# Changing a minibinder against an HNH endonuclease family protein

The target, an HNH endonuclease family protein from an unclassified Pseudomonas: MEHIAPSTEPAARPHGYGTYDETFKGEYLNCLGNYLLLSKPHNCAVGNIPFSEKLATYKHTFQQREIATFVSAGGLWDRDAIQVRHDKIVAALMAEL

The starting design, a 77-residue minibinder: SIRERILARIDEGGPAGEAIDLVANVLRAYPNISEKDRARLVSLAKQLVQAADDEEKEAEIIAKINKLPKRIIRENN

The predicted pose of the binder on its target:
Amino acid sequence: MEHIAPSTEPAARPHGYGTYDETFKGEYLNCLGNYLLLSKPHNCAVGNIPFSEKLATYKHTFQQREIATFVSAGGLWDRDAIQVRHDKIVAALMAEL
Amino acid sequence: SIRERILARIDEGGPAGEAIDLVANVLRAYPNISEKDRARLVSLAKQLVQAADDEEKEAEIIAKINKLPKRIIRENN
Repeated sequence: MEHIAPSTEPAARPHGYGTYDETFKGEYLNCLGNYLLLSKPHNCAVGNIPFSEKLATYKHTFQQREIATFVSAGGLWDRDAIQVRHDKIVAALMAEL
Repeated sequence: SIRERILARIDEGGPAGEAIDLVANVLRAYPNISEKDRARLVSLAKQLVQAADDEEKEAEIIAKINKLPKRIIRENN
């Protein structure tokens, strides 16, 4: 599984992710809401690039296409987007039990 | 309960938490997988949390979870 908001803050500005403060790094980067299934070639192609560029490649699976629906106001993949997606995936898993 | 145990492992993280995260993501990414594959993913997640006191069994189940998505991804892409 790969990170949508990368573990290391991209150097590019603006990068389109949330503010990489202590909370974002500690609570949001390594959680279910920030993970995405990508093929190895797809993952290698996107790497540590701005969110708008990543989002443009998210077209192959239902999960990838769904990412655009969780983006916060202003088009950011921030803690709010991650939290909304996290809660939805958890709810979907609980429904499968 | 199984639900509470699964939620706790997701919160805790680590190899078992990441395995459960993988199950959740595969189910979300491929809603049209076979009923057999869907049931296997759910069953493995349940078995994982029920084996918490058996380190060897836990590692075995984690390995099964890590192998299964490769086939599903290949068959559904």

The site combined nonpolar target residues (L32, L37, F62, L93, M94, L97) with polar and charged ones (Q63, E66, K88, E96). The binder's first helix lay against target M94 and L97, its second crossed L32, L93 and Q63, and its third reached E96 and L97.

All structures and binding effects described here were computed, not measured. Each candidate was made from, and compared with, the best design so far. Changes always refer to binder residues.

## I10F/N77Q

I10, in the first helix, only grazed target H86 and L93, and the terminal N77 had no stable target contact. The candidate was predicted to boost binding, and both changes were kept.

F10 packed against target L32, V90, L93 and M94, while binder D11 gained a hydrogen bond to the target L32 backbone. Q77 remained uninvolved, so the larger ring filling a nonpolar patch was the likelier cause, though it was not tested alone.

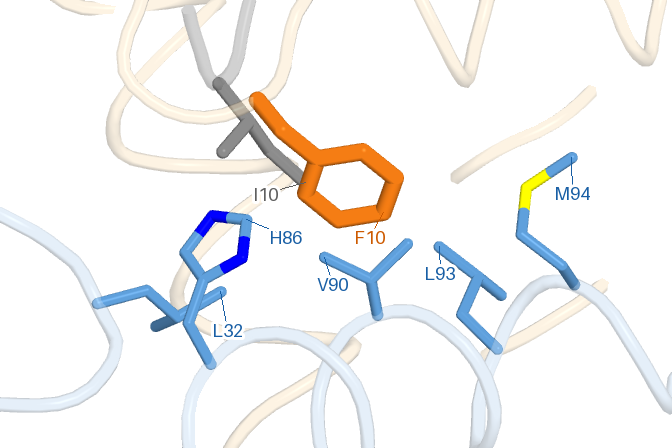
I10F beside target L32, H86, V90, L93 and M94, with the old side chain gray, the new one orange and target residues blue. The close-ups each come from a single predicted structure, whose polar contacts are dashed; only those that persist from model to model count as bonds in the text.

## V26I/K46L

V26, in the second helix, brushed target L37, and K46, in the third, lay against target L97. Predicted binding diminished sharply, and the pair was dropped.

The candidate could not be placed reliably on the target. Leucine beside leucine seems chemically reasonable, and the contacts did not explain the loss.

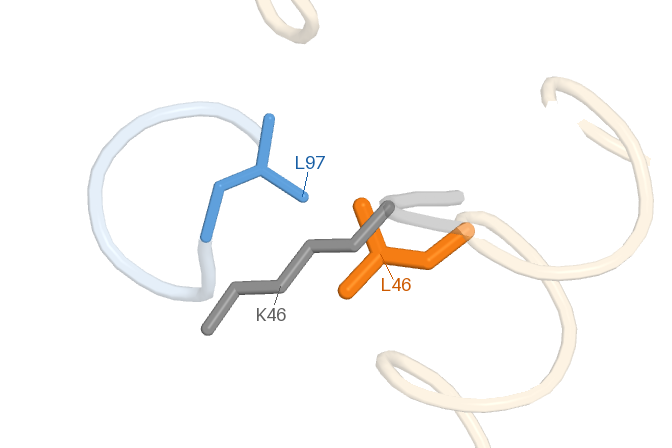
K46L beside target L97.

## L27K/K46R

L27, in the second helix, rested on target A92 and L93, and K46 on target L97. These changes were predicted to diminish binding greatly and were discarded.

No trustworthy pose emerged. Burying a lysine charge against nonpolar residues was a plausible cost, although the bulkier head of R46 may also have mattered.

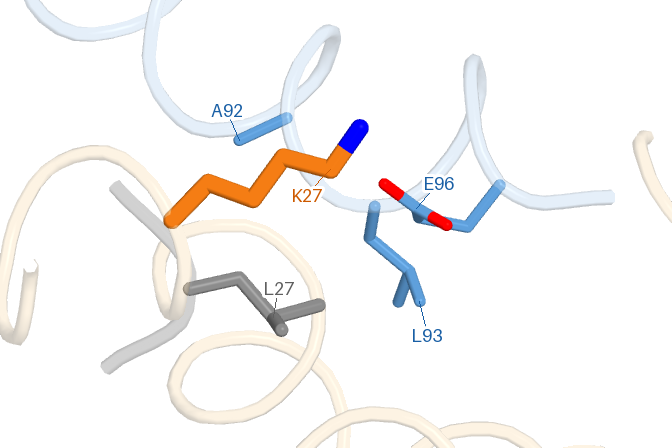
L27K, overlaid on the earlier design's pose, beside target A92, L93 and E96.

## R3A/D11S

In the first helix, R3 lay along target M94 and L97 and hydrogen-bonded to the M94 backbone. D11 touched target C31 and hydrogen-bonded to H86 and the L32 backbone. A large drop in predicted binding ruled the candidate out.

A3 and S11 hardly reached those partners, and binder F10 lost target M94. Shortening both side chains probably loosened the helix.

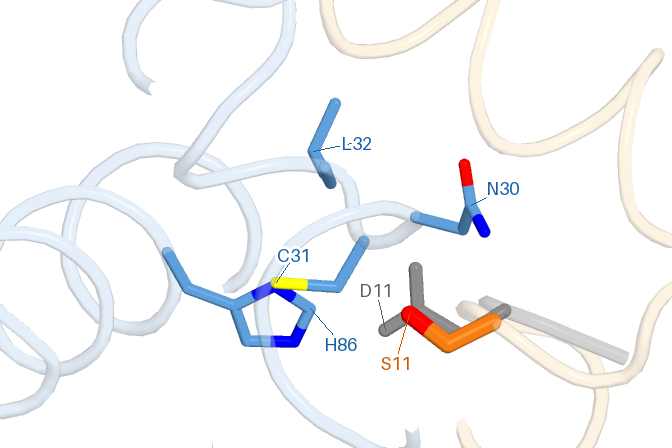
D11S beside target N30, C31, L32 and H86.

## I20F/Y30M

I20, in the second helix, skimmed target L93, and the loop residue Y30 skimmed target L37. Binding was predicted to diminish steeply, so neither change stayed.

The binding pose was uncertain. Such light contacts explained little, and the changes may instead have disturbed the binder's own packing.

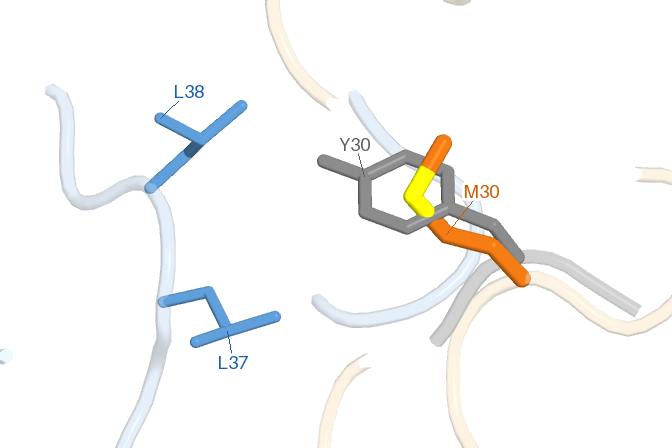
Y30M, overlaid on the earlier design's pose, beside target L37 and L38.

## R3Y/D11S

This candidate again replaced R3, which contacted target M94 and L97, and D11, which contacted target C31, L32 and H86. It was set aside, with predicted binding much diminished.

No dependable pose was found. Tyrosine offers bulk but not arginine's flexible, charged tip. Because both candidates altering R3 also carried D11S, the two positions could not be judged separately.

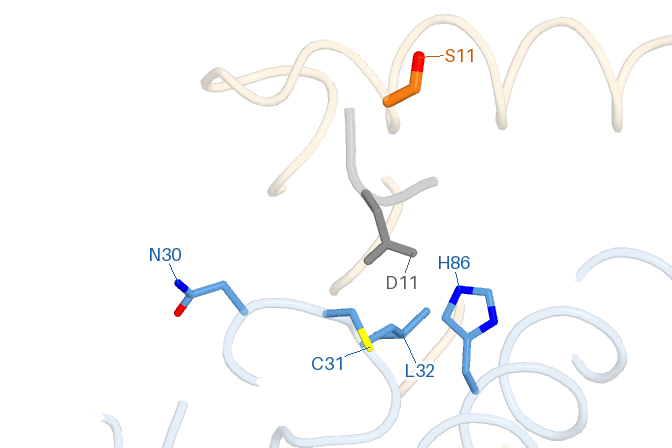
D11S, overlaid on the earlier design's pose, beside target N30, C31, L32 and H86.

## L22M/V23L

In the second helix, L22 had marginal contact with target L37, and V23 sat against target L93. The pair was predicted to diminish binding and was not retained.

M22 reached target M1, but L23 had no lasting target contact. Binder I6 also lost target L93, and F10 lost M94. A peripheral gain apparently did not repay poorer central packing.

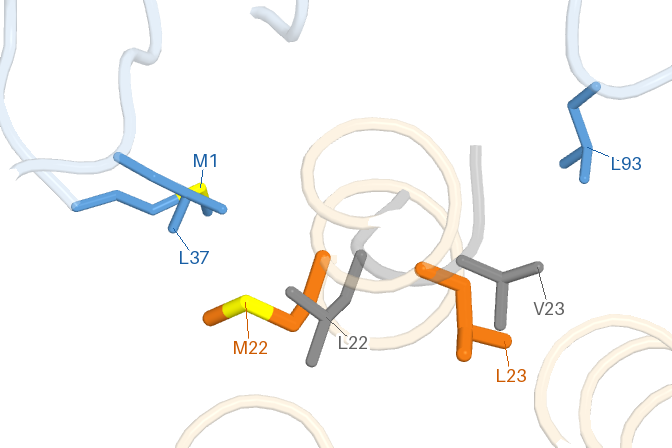
L22M/V23L beside target M1, L37 and L93.

## I6M/V42H

I6, in the first helix, packed against target L93 and L97, and V42, in the third, against target E96. Predicted binding diminished markedly, and the best design so far stood.

The candidate had no reliable placement. Both positions may need compact, branched side chains, which flexible methionine and polar histidine would imitate poorly.

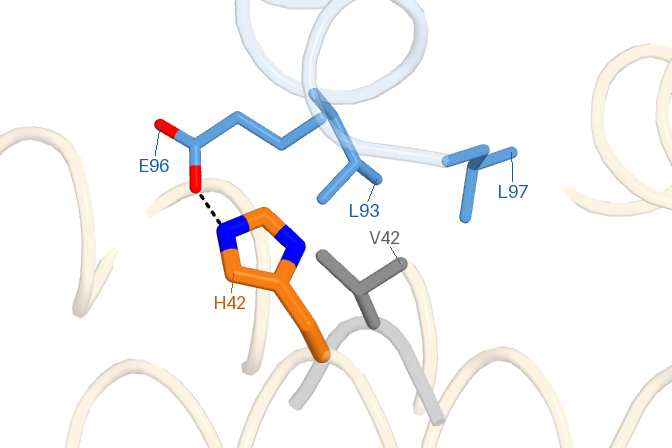
V42H beside target L93, E96 and L97.

## V26F/P31S

V26 lightly touched target L37, and P31, in the following loop, rested on target F62. Together the changes were predicted to diminish binding severely, and both were dropped.

F26 packed against target L37, but S31 left F62, and binder F10 lost target M94. Serine lacks proline's nonpolar ring and rigidity, which may have mattered, as may the added bulk at 26.

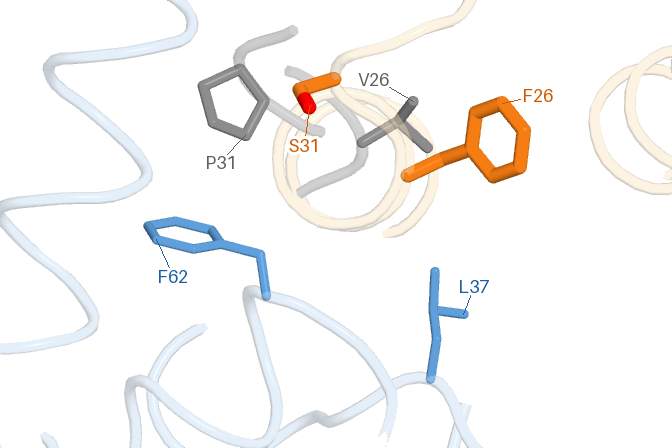
V26F/P31S beside target L37 and F62.

## D21H/A29E

In the second helix, D21 lay against target L32 and A29 against target Q63. The calculations predicted diminished binding, so the candidate went no further.

H21 kept L32, while E29 packed on target F62 and hydrogen-bonded to the F62 and Q63 backbone. However, binder F10 lost target M94, and D11 lost its bond to L32. Gains at one edge seemed to come at the first helix's expense.

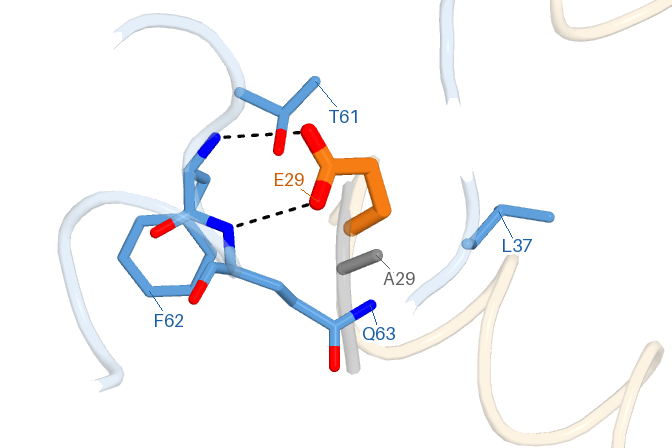
A29E beside target L37, T61, F62 and Q63.

## R38E/Q77E

R38, in the third helix, lay against target E96, while Q77 had no persistent partner. The pair was rejected after it was predicted to diminish binding substantially.

Its pose could not be established. Putting a negative charge beside target E96 probably caused repulsion, though E77's share was unknown.

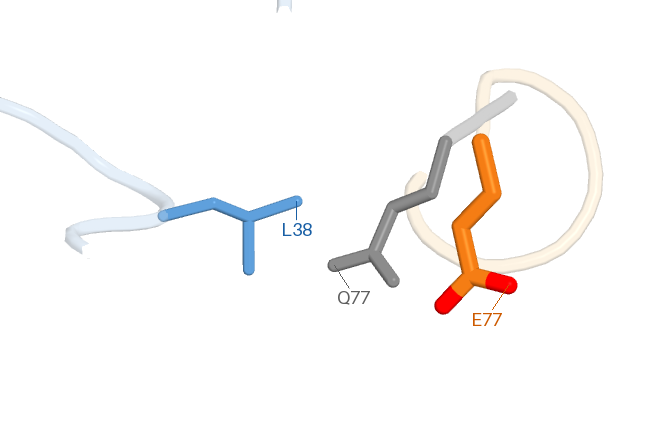
Q77E, overlaid on the earlier design's pose, beside target L38.

## F10I/A24L

F10 covered target L32, V90, L93 and M94, and A24, in the second helix, sat against target I89 and L93. Predicted binding was heavily diminished, so F10 and A24 remained.

I10 merely brushed target H86. L24 added target L32, but this apparently could not replace the ring's packing, and its bulk may have crowded a close approach.

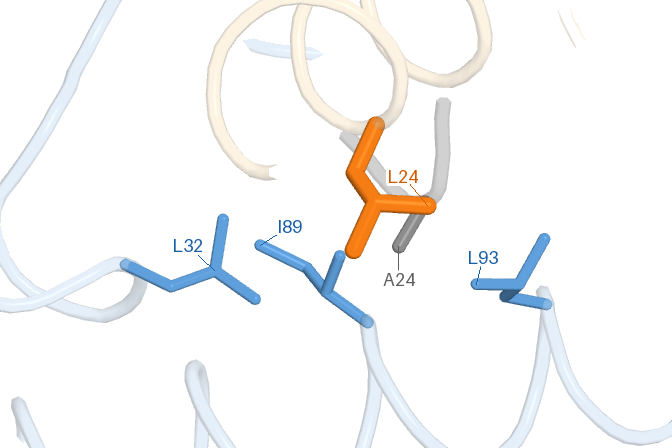
A24L beside target L32, I89 and L93.

## D21N/N25L

D21 touched target L32. N25, one helical turn along, touched target L32 and L37 and hydrogen-bonded to Q63. The combination was predicted to boost binding and became the best design so far.

N21 kept L32, while L25 gave up the hydrogen bond and packed against target M1, Y35, L37 and I89. Leucine probably suited these largely nonpolar surroundings better than an amide did. Removing the charge beside L32 may also have helped.

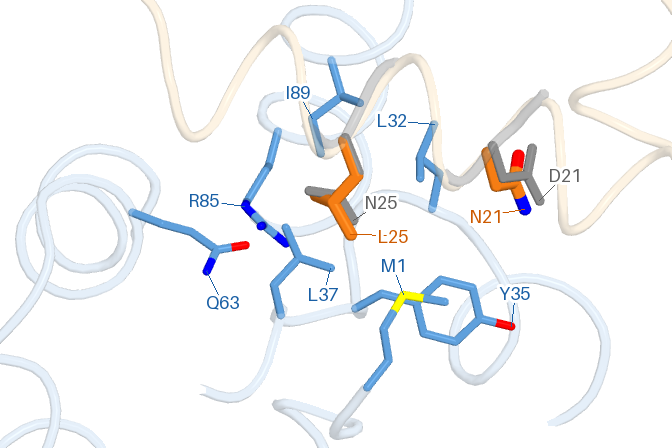
D21N/N25L beside target M1, L32, Y35, L37, Q63, R85 and I89.

## R38D/I73F

Binder R38 now packed against target E96 and formed a salt bridge with it. I73, in the fourth helix, grazed target L37 and L38. The changes were predicted to diminish binding strongly and were not kept.

F73 packed against target L37, L38 and S39, but D38 placed a like charge near E96, and binder I6 and V23 lost target L93. The charge reversal likely outweighed the new packing.

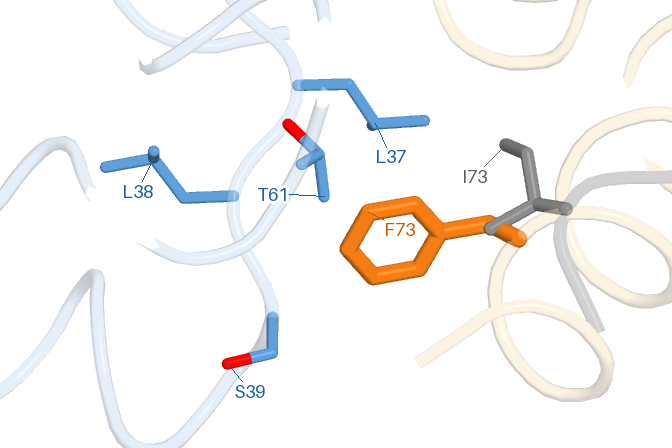
I73F beside target L37, L38, S39 and T61.

## A24E/R38L

A24 nestled against target I89 and L93, and R38 paired with target E96. With predicted binding greatly diminished, this candidate was also left behind.

No credible pose was obtained. E24 would bring charge to a nonpolar spot, and binder L38 could not form a salt bridge. Either might account for the result.

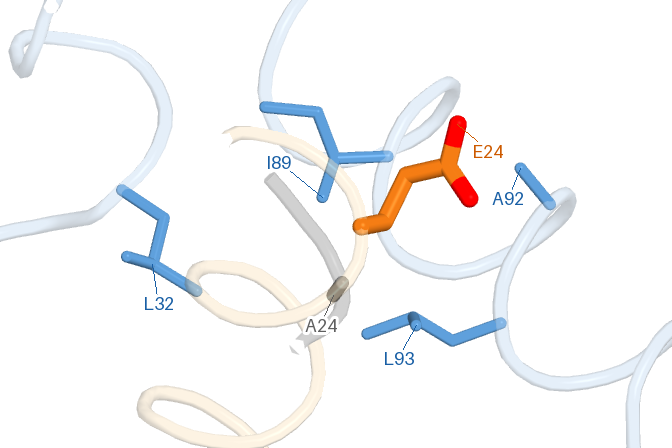
A24E beside target L32, I89, A92 and L93.

## N21R/L25V

N21 touched target L32, and L25 spanned target M1, Y35, L37 and I89. The pair was predicted to diminish binding by a wide margin and was discarded.

R21 still touched L32, while V25 contacted target M1, L32 and L37 but missed Y35 and I89. Valine was probably too short, although arginine's size and charge could have contributed.

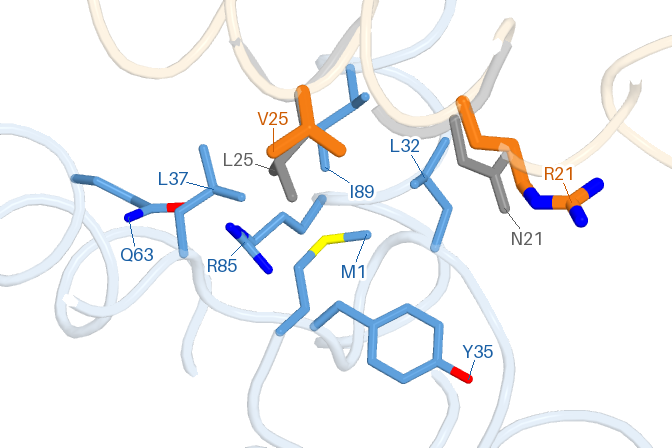
N21R/L25V beside target M1, L32, Y35, L37, Q63, R85 and I89.

## The final design

The best design overall carried I10F/D21N/N25L/N77Q: SIRERILARFDEGGPAGEAINLVALVLRAYPNISEKDRARLVSLAKQLVQAADDEEKEAEIIAKINKLPKRIIRENQ

It was predicted to bind far better than the starting design, and its interface was modelled with confidence.

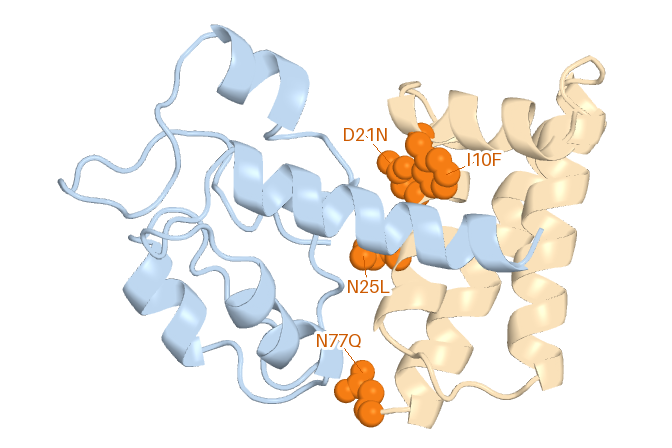
The final complex, with the target pale blue, the binder pale orange and side chains that differ from the start as orange spheres.

## What this target wants from a binder

The predictions favor well-fitted nonpolar packing: an aromatic ring at binder position 10 against target L32, V90, L93 and M94, and leucine at 25 reaching target Y35, L37 and I89. A neutral amide at 21 accompanied that leucine. Binder I6, V23, a small A24 and L27 surrounded target L93, with P31 on F62 and V42 and K46 near the target's end.

They also favor keeping the polar anchors: binder R3 on the target M94 backbone, and R28 and R38 opposite target E66 and E96. They argue against acids at binder 38, charges at 24 or 27, shorter side chains at 10 or 25, and edge contacts gained at the cost of packing on target L93 and M94. Because changes came in pairs, these single-position preferences remain inferences.